# Nanobody replacements against a carrier domain-containing protein

The target is a carrier domain-containing protein, possibly a single domain of it.

Target sequence: MSEQPTRHQLSDWLREFIGVHLDVPAEEVALDLPLGSLGVDSATTLVLAADLTALLRREIRPAEIFEHPSIEKLAAHLTSPVTQEAAA

Starting nanobody, numbered sequentially: QVQLQESGGGLVQAGGSLRLSCAASGSIANIYMTTWYRQAPGKQREWVATMFVSGKKLYASSVEGRFTLSRDNAKNTVYLQMNSLKPEDTAVYYCNLGKKLGTYWGQGTQVTVSS

Here is the predicted structure of the unmutated complex.
Amino acid sequence: MSEQPTRHQLSDWLREFIGVHLDVPAEEVALDLPLGSLGVDSATTLVLAADLTALLRREIRPAEIFEHPSIEKLAAHLTSPVTQEAAA
Amino acid sequence: QVQLQESGGGLVQAGGSLRLSCAASGSIANIYMTTWYRQAPGKQREWVATMFVSGKKLYASSVEGRFTLSRDNAKNTVYLQMNSLKPEDTAVYYCNLGKKLGTYWGQGTQVTVSS
Repeated sequence: MSEQPTRHQLSDWLREFIGVHLDVPAEEVALDLPLGSLGVDSATTLVLAADLTALLRREIRPAEIFEHPSIEKLAAHLTSPVTQEAAA
Repeated sequence: QVQLQESGGGLVQAGGSLRLSCAASGSIANIYMTTWYRQAPGKQREWVATMFVSGKKLYASSVEGRFTLSRDNAKNTVYLQMNSLKPEDTAVYYCNLGKKLGTYWGQGTQVTVSS
């Protein structure tokens, strides 16, 4: 198995990504609010999907991000055994 | 346009050390993260480590404690110090820069660890 970030590492990664793209400190990025409520728009979601695809070595589509619309939900989804089984 | 140059790869015996460099030039504004990946022949690329502009560092578990990220802002260079190298660390190492408008890849530097 190739190395993958843990759930906590991915949560930290997402917080840093969103903070930079919204021009706010990562510590101000809420983990439990919908990304749209934080100000993440469709253009930023496309960049996020591409960066996650590179990081996780599987295609991450914008629809998958919208279905798990907070940092904590998305991180839990992307590191879950069901998601990892489907990627195999 | 941003330009990336990886360097520092080579042949080393197990237990040895190498320091990789990822030097950025050109349009270097707004780089928010630098990620190292590696790919061995016949294997999928795997994540190694990420440094964010904040200084936050993340490491894959297989390298944590052995590999260390550092940065020289005056040279726009991120370093990967690789200690206690093992044959399974043999791969082409790539750096990847994240900017707000996209990501950029270097051409890679070969690391070969002999037993």

All structures and effects on binding described here come from computed models of the complex, not from measurements.

## Step 1: Tyr59Leu

Tyr59Leu, in the binder's CDR2 loop, leaves predicted affinity about level. Both residues hydrogen-bond to target Gln9 through their backbone, which probably explains why the side chain matters little. The starting design remains the current lead.

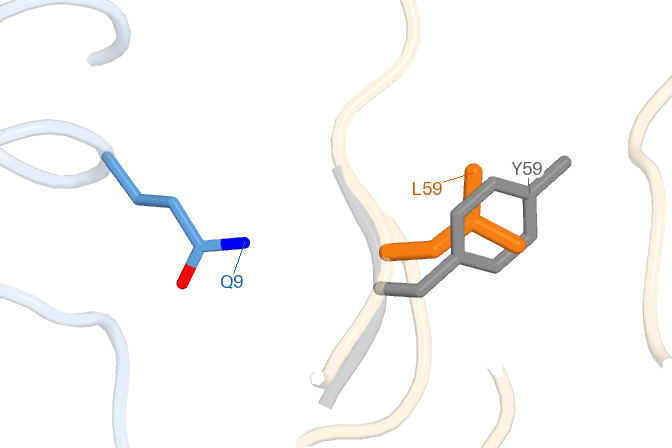
Tyr59Leu beside target Gln9, with the old side chain gray, the new one orange and target residues blue. Dashes in these pictures mark polar contacts in a single prediction; the text goes by what most predictions agree on, which may be fewer bonds.

## Step 2: Leu58Arg

Leu58Arg in CDR2 is predicted to destabilize the complex severely and is dropped. Leucine rests against target Trp13, whereas the arginine variant has no reliably modelled placement. A long, charged side chain may fit poorly against this aromatic surface.

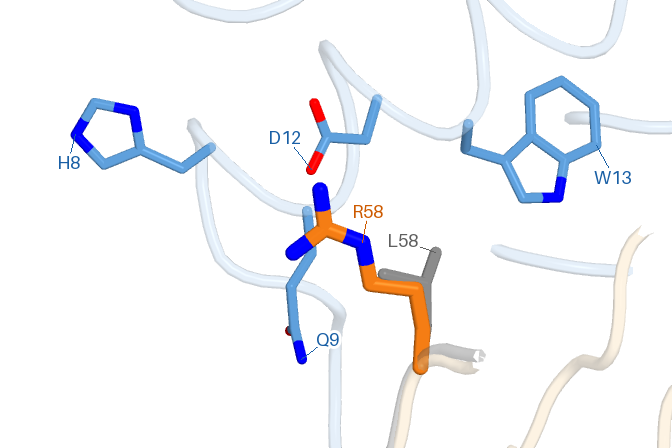
Leu58Arg overlaid on the earlier pose, with target His8, Gln9, Asp12 and Trp13.

## Step 3: Ser54Asn

With Ser54Asn in CDR2, predicted binding is essentially unchanged, and serine stays. Asparagine preserves the hydrogen bond to target Glu16 and adds contact with target Val20, while binder Tyr32 leaves that valine. These and other shifts appear to cancel out.

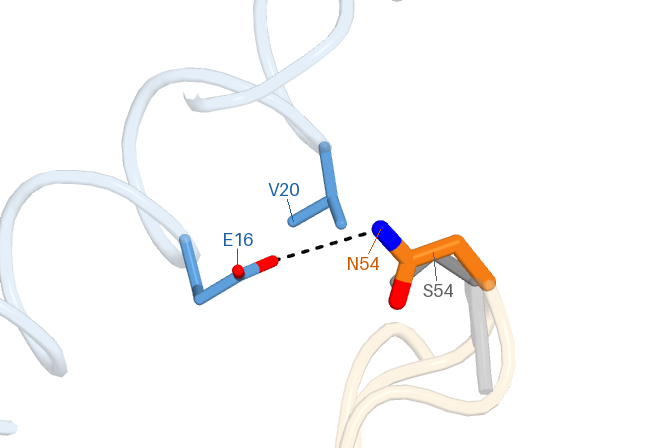
Ser54Asn near target Glu16 and Val20, with the old binder overlaid on the new pose.

## Step 4: Lys100Tyr

The CDR3 replacement Lys100Tyr underperforms badly in silico and is discarded. Lysine lies against target Val20 and His21. With tyrosine, the model settles on no dependable arrangement, perhaps because a rigid ring cannot fit where the flexible chain does.

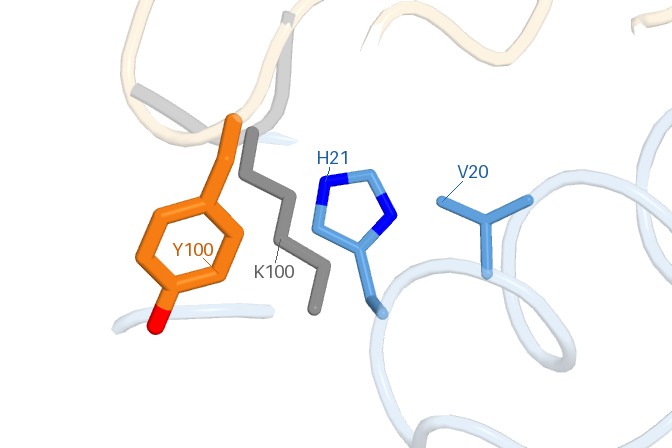
Lys100Tyr overlaid on the earlier pose, with target Val20 and His21.

## Step 5: Ser54Lys

Predicted affinity is lower with Ser54Lys, so the current lead stands. Serine's hydrogen bond to target Glu16 disappears, and lysine only grazes target Val24. Although lysine could in principle pair with the glutamate, its length seems to carry the charge past it.

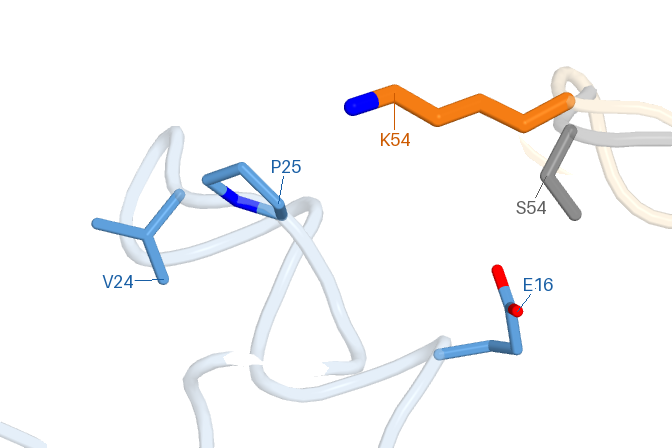
Ser54Lys with target Glu16, Val24 and Pro25.

## Step 6: Ser54Tyr/Tyr59Gln

The CDR2 pair Ser54Tyr/Tyr59Gln is predicted to impair binding and is not kept. Binder position 54 trades its hydrogen bond to target Glu16 for packing against target Val20, while position 59 retains its backbone bond to target Gln9. The lost bond is a plausible cause, as in step 5, but neither replacement is tested alone.

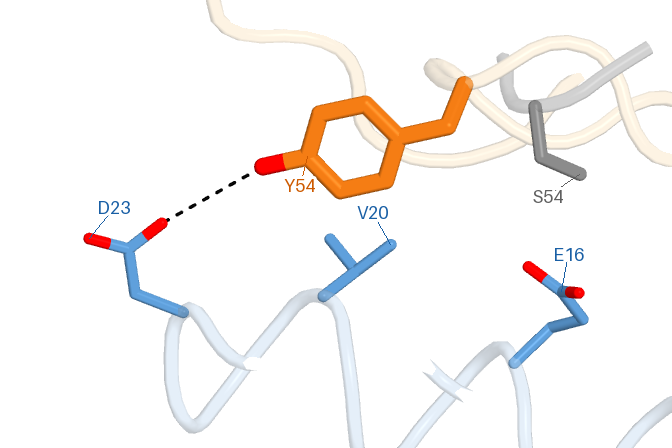
Ser54Tyr with target Glu16, Val20 and Asp23.

## Step 7: Tyr32Glu/Phe52Ser

Tyr32Glu/Phe52Ser, spanning CDR1 and CDR2, is predicted to diminish binding sharply and is rejected. In the current lead, Tyr32 covers target Phe17, Val20 and His21 and hydrogen-bonds to target Asp51, while binder Phe52 meets target Trp13 and Glu16. The variant cannot be placed with confidence. Removing two rings probably sacrifices nonpolar packing, and the acidic target may also repel glutamate.

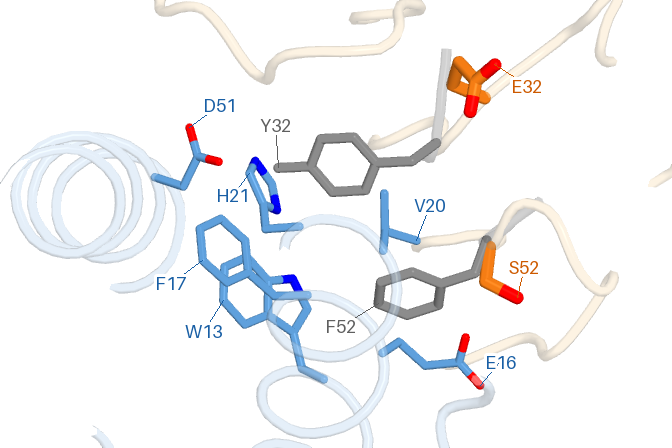
Tyr32Glu/Phe52Ser overlaid on the earlier pose, with target Trp13, Glu16, Phe17, Val20, His21 and Asp51.

## Step 8: Thr103Ser

Thr103Ser in CDR3 is predicted to improve binding, and this variant becomes the current lead. Threonine only brushes target Asp51, and serine, one methyl group smaller, has no consistent target contact. The contacts do not explain the gain.

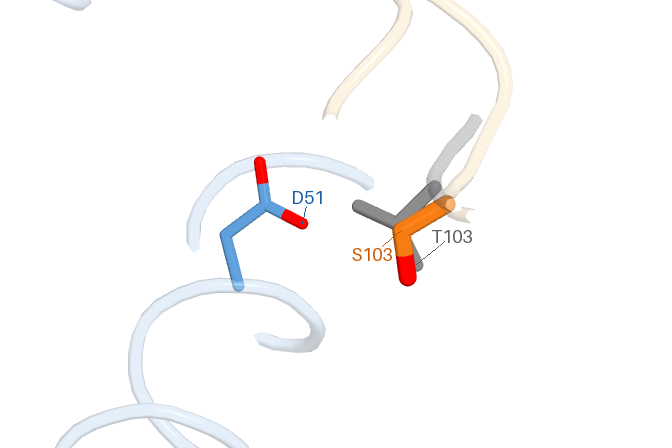
Thr103Ser with target Asp51.

## Step 9: Tyr32Ile

Predicted affinity is far lower with Tyr32Ile in CDR1, which is set aside. The nanobody adopts a different pose, with Ile32 against target Glu28 and Ala30 instead of the patch around target Val20 and His21. This suggests that position 32 helps orient the binder, and that isoleucine, branched close to the backbone, fits the original site poorly.

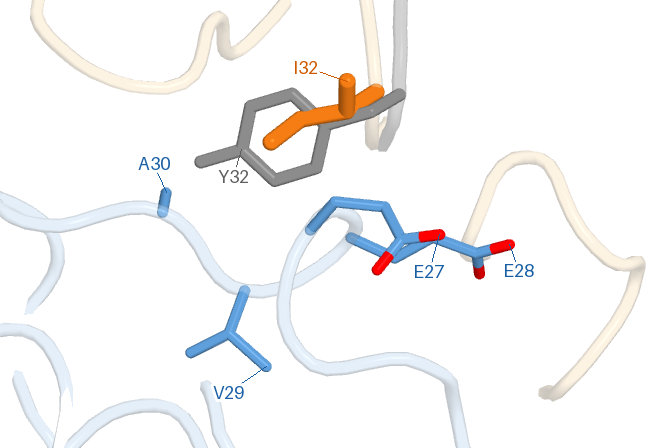
Tyr32Ile near target Glu27, Glu28, Val29 and Ala30, with the old binder overlaid on the new pose.

## Step 10: Ser54Asn

Ser54Asn, now in a binder carrying Ser103, underperforms the current lead in silico and is not adopted. The hydrogen bond to target Glu16 survives, but binder Lys56 loses its packing and salt bridge with target Asp12, among other shifts. No salt bridge is lost in the neutral step 3, which may account for the difference.

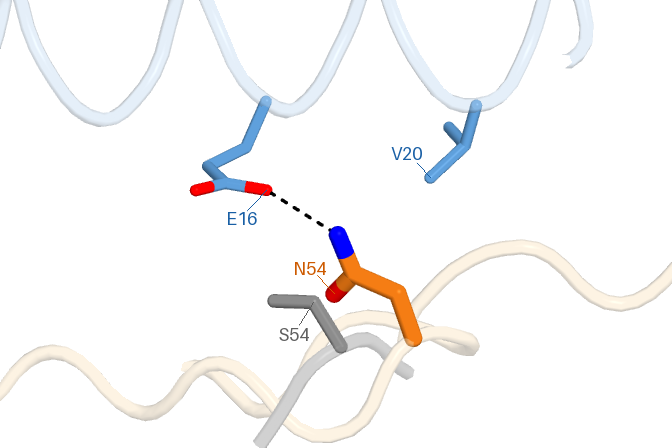
Ser54Asn with target Glu16 and Val20.

## Step 11: Val53Asp

Val53Asp in CDR2 makes no appreciable difference to predicted affinity, and valine is retained. Valine skims target Val20, whereas aspartate has no steady partner. The position seems peripheral enough to tolerate a negative charge.

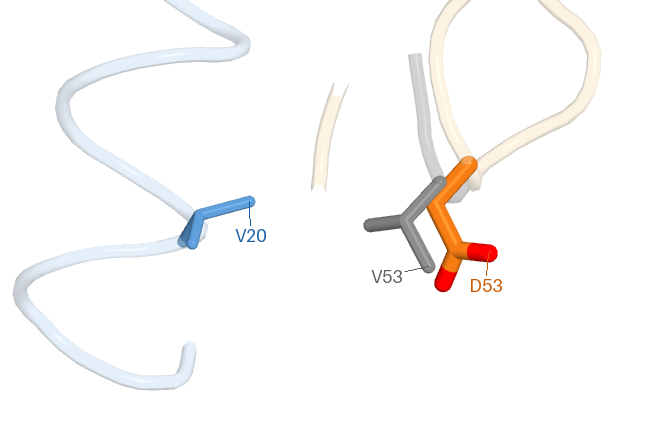
Val53Asp with target Val20.

## Step 12: Tyr32Gln/Phe52Lys

Together, Tyr32Gln/Phe52Lys are predicted to destabilize the complex greatly, and neither is kept. No trustworthy pose emerges once these rings are gone from target Trp13, Phe17 and their neighbors. As in step 7, polar side chains appear to be poor substitutes on this largely nonpolar helix face, though the two effects cannot be separated.

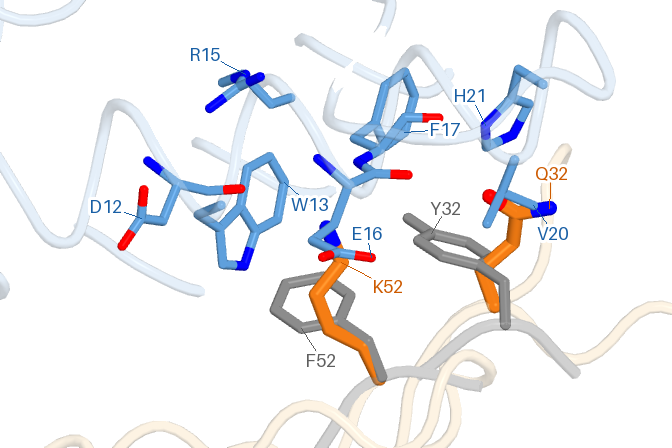
Tyr32Gln/Phe52Lys overlaid on the earlier pose, with target residues including Trp13, Glu16, Phe17, Val20 and His21.

## Step 13: Val53Tyr/Lys56Asn

Val53Tyr/Lys56Asn in CDR2 underperforms by a wide margin in silico, leaving the current lead in place. Binder Tyr53 makes no lasting target contact. Binder Asn56 hydrogen-bonds to target Glu16 but lacks lysine's salt bridge to target Asp12. Since position 53 tolerates aspartate, losing the positive charge is the likelier cause, although tyrosine may contribute.

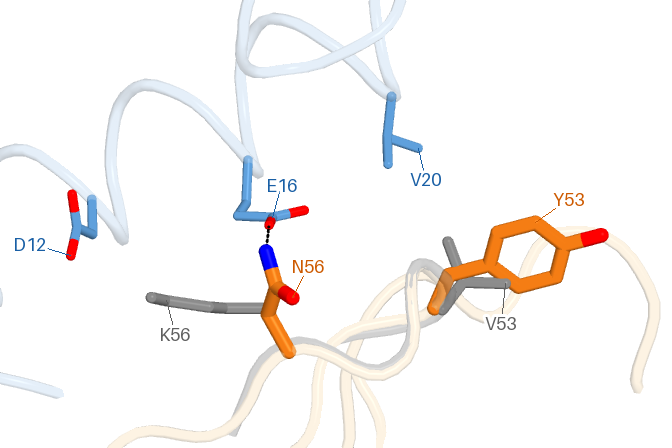
Val53Tyr/Lys56Asn with target Asp12, Glu16 and Val20.

## Step 14: Lys100Gln

Predicted binding holds about steady with Lys100Gln in CDR3, so lysine stays. Packing against target Val20 and His21 gives way to glancing contacts with target His21 and Val47, while the binder's framework gains contacts elsewhere. Taken with step 4, this suggests that a slender, flexible side chain matters more here than charge.

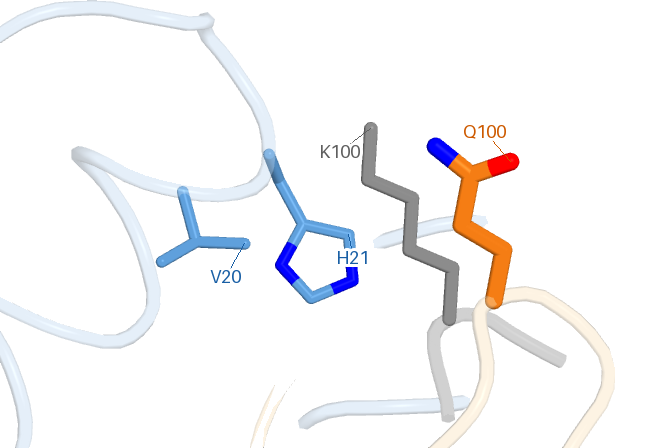
Lys100Gln with target Val20 and His21.

## Step 15: Val53Trp/Lys99Met

Val53Trp/Lys99Met, in CDR2 and CDR3, roughly ties the current lead in silico and is not carried forward. Neither new side chain engages the target consistently, and the old ones offered little, so the added hydrophobic surface apparently goes unused. Binder Leu58 also loses contact with target Trp13, hinting that step 2 reflects more than the loss of that contact.

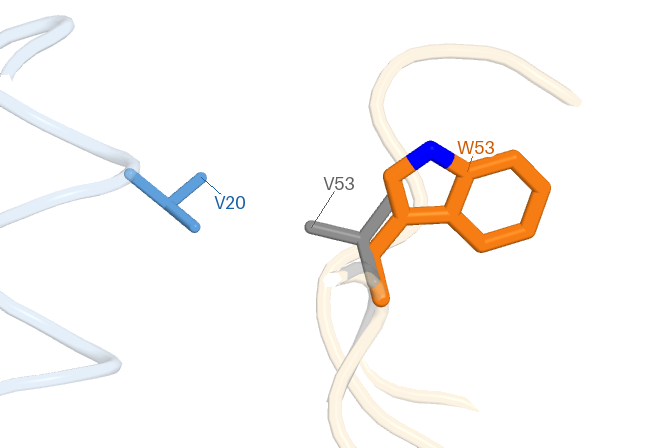
Val53Trp with target Val20.

## Step 16: Lys99Gly/Leu101Val

The CDR3 pair Lys99Gly/Leu101Val is predicted to boost binding and joins Thr103Ser in the current lead. Both positions go from having no stable target contact to lightly touching target Val47. Smaller residues may let the loop settle closer, but such faint contacts are thin evidence, and neither replacement can be credited alone.

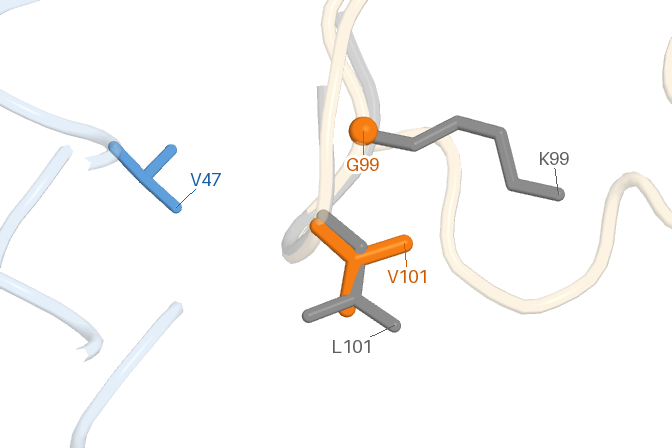
Lys99Gly/Leu101Val with target Val47.

## Step 17: Phe52Lys/Tyr59Ala

Phe52Lys/Tyr59Ala in CDR2 is predicted to impair binding severely and is discarded. The variant's placement is too uncertain to assign contacts. Binder position 59 bonds to target Gln9 through its backbone and tolerates leucine, so suspicion falls mainly on removing the phenylalanine ring from target Trp13. A cost from alanine cannot be excluded.

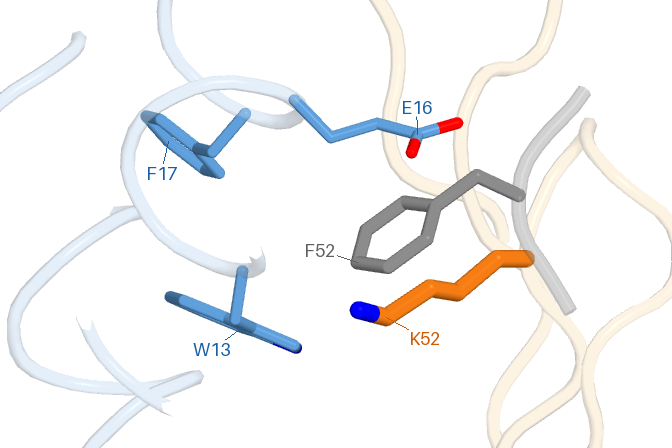
Phe52Lys with target Trp13, Glu16 and Phe17.

## Step 18: Tyr32Leu/Gly99Ala

Tyr32Leu/Gly99Ala, in CDR1 and CDR3, is predicted to stabilize the complex, and both replacements enter the current lead. Leucine keeps contact with target Val20 and His21 but gives up target Phe17 and the hydrogen bond to target Asp51. Binder Met33 and Phe52 now reach that phenylalanine, and Phe52 also meets target Val20. Alanine retains glycine's light touch on target Val47 and adds one on target His21.

Leucine branches farther from the backbone than the isoleucine of step 9, which may allow this nonpolar repacking. However, CDR3 also differs between those variants, so the gain cannot be assigned to leucine alone.

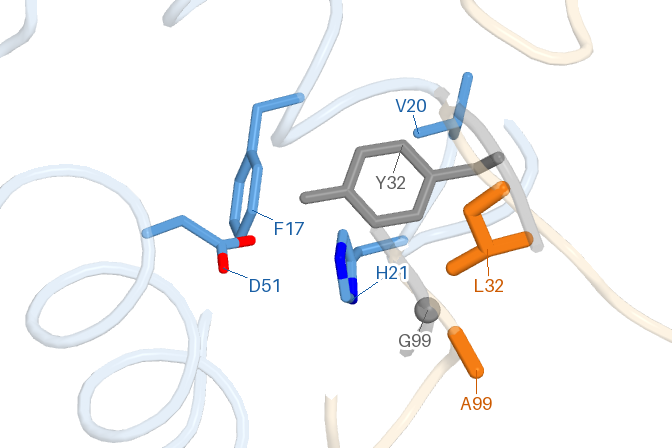
Tyr32Leu/Gly99Ala with target Phe17, Val20, His21 and Asp51.

## The resulting design: Tyr32Leu/Lys99Ala/Leu101Val/Thr103Ser

The best design overall comes from step 18. Its predicted affinity is far higher than that of the starting nanobody, and its interface is modelled with confidence.

Final sequence: QVQLQESGGGLVQAGGSLRLSCAASGSIANILMTTWYRQAPGKQREWVATMFVSGKKLYASSVEGRFTLSRDNAKNTVYLQMNSLKPEDTAVYYCNLGAKVGSYWGQGTQVTVSS

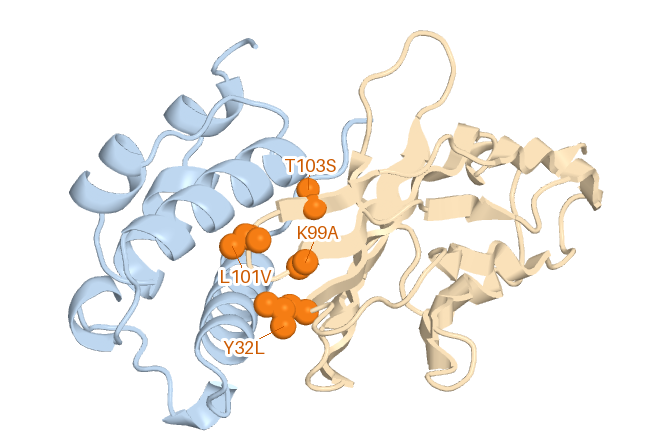
The whole final complex, with the target pale blue, the binder pale orange and side chains that differ from the start as orange spheres.

## What this target wants from a binder

The predictions favor nonpolar cover for the target helix bearing Trp13, Phe17, Val20 and His21, supplied mainly by binder Leu32, Met33, Phe52 and Leu58. Tyrosine also serves at position 32. An aromatic ring looks important at 52, although it is only ever replaced alongside another residue.

Around this core, the models favor a small hydrogen-bond donor at binder position 54 for target Glu16, and probably lysine at 56 near the target's acidic residues, though the final model shows no salt bridge there. Binder position 100 suits flexible lysine or glutamine, and smaller residues at 99, 101 and 103 are favored as a group. Position 53 and the backbone-bonded position 59 appear more permissive.

The binder's framework also contributes, although no step tests it. Its Tyr37 and Trp47 lie against target Leu55, while its Arg45 and Ser61 hydrogen-bond to target Ala54 and Glu3, respectively.

The predictions argue against making binder positions 32 and 52 both polar, and against isoleucine at 32, long or bulky residues at 54, arginine at 58 and tyrosine at 100.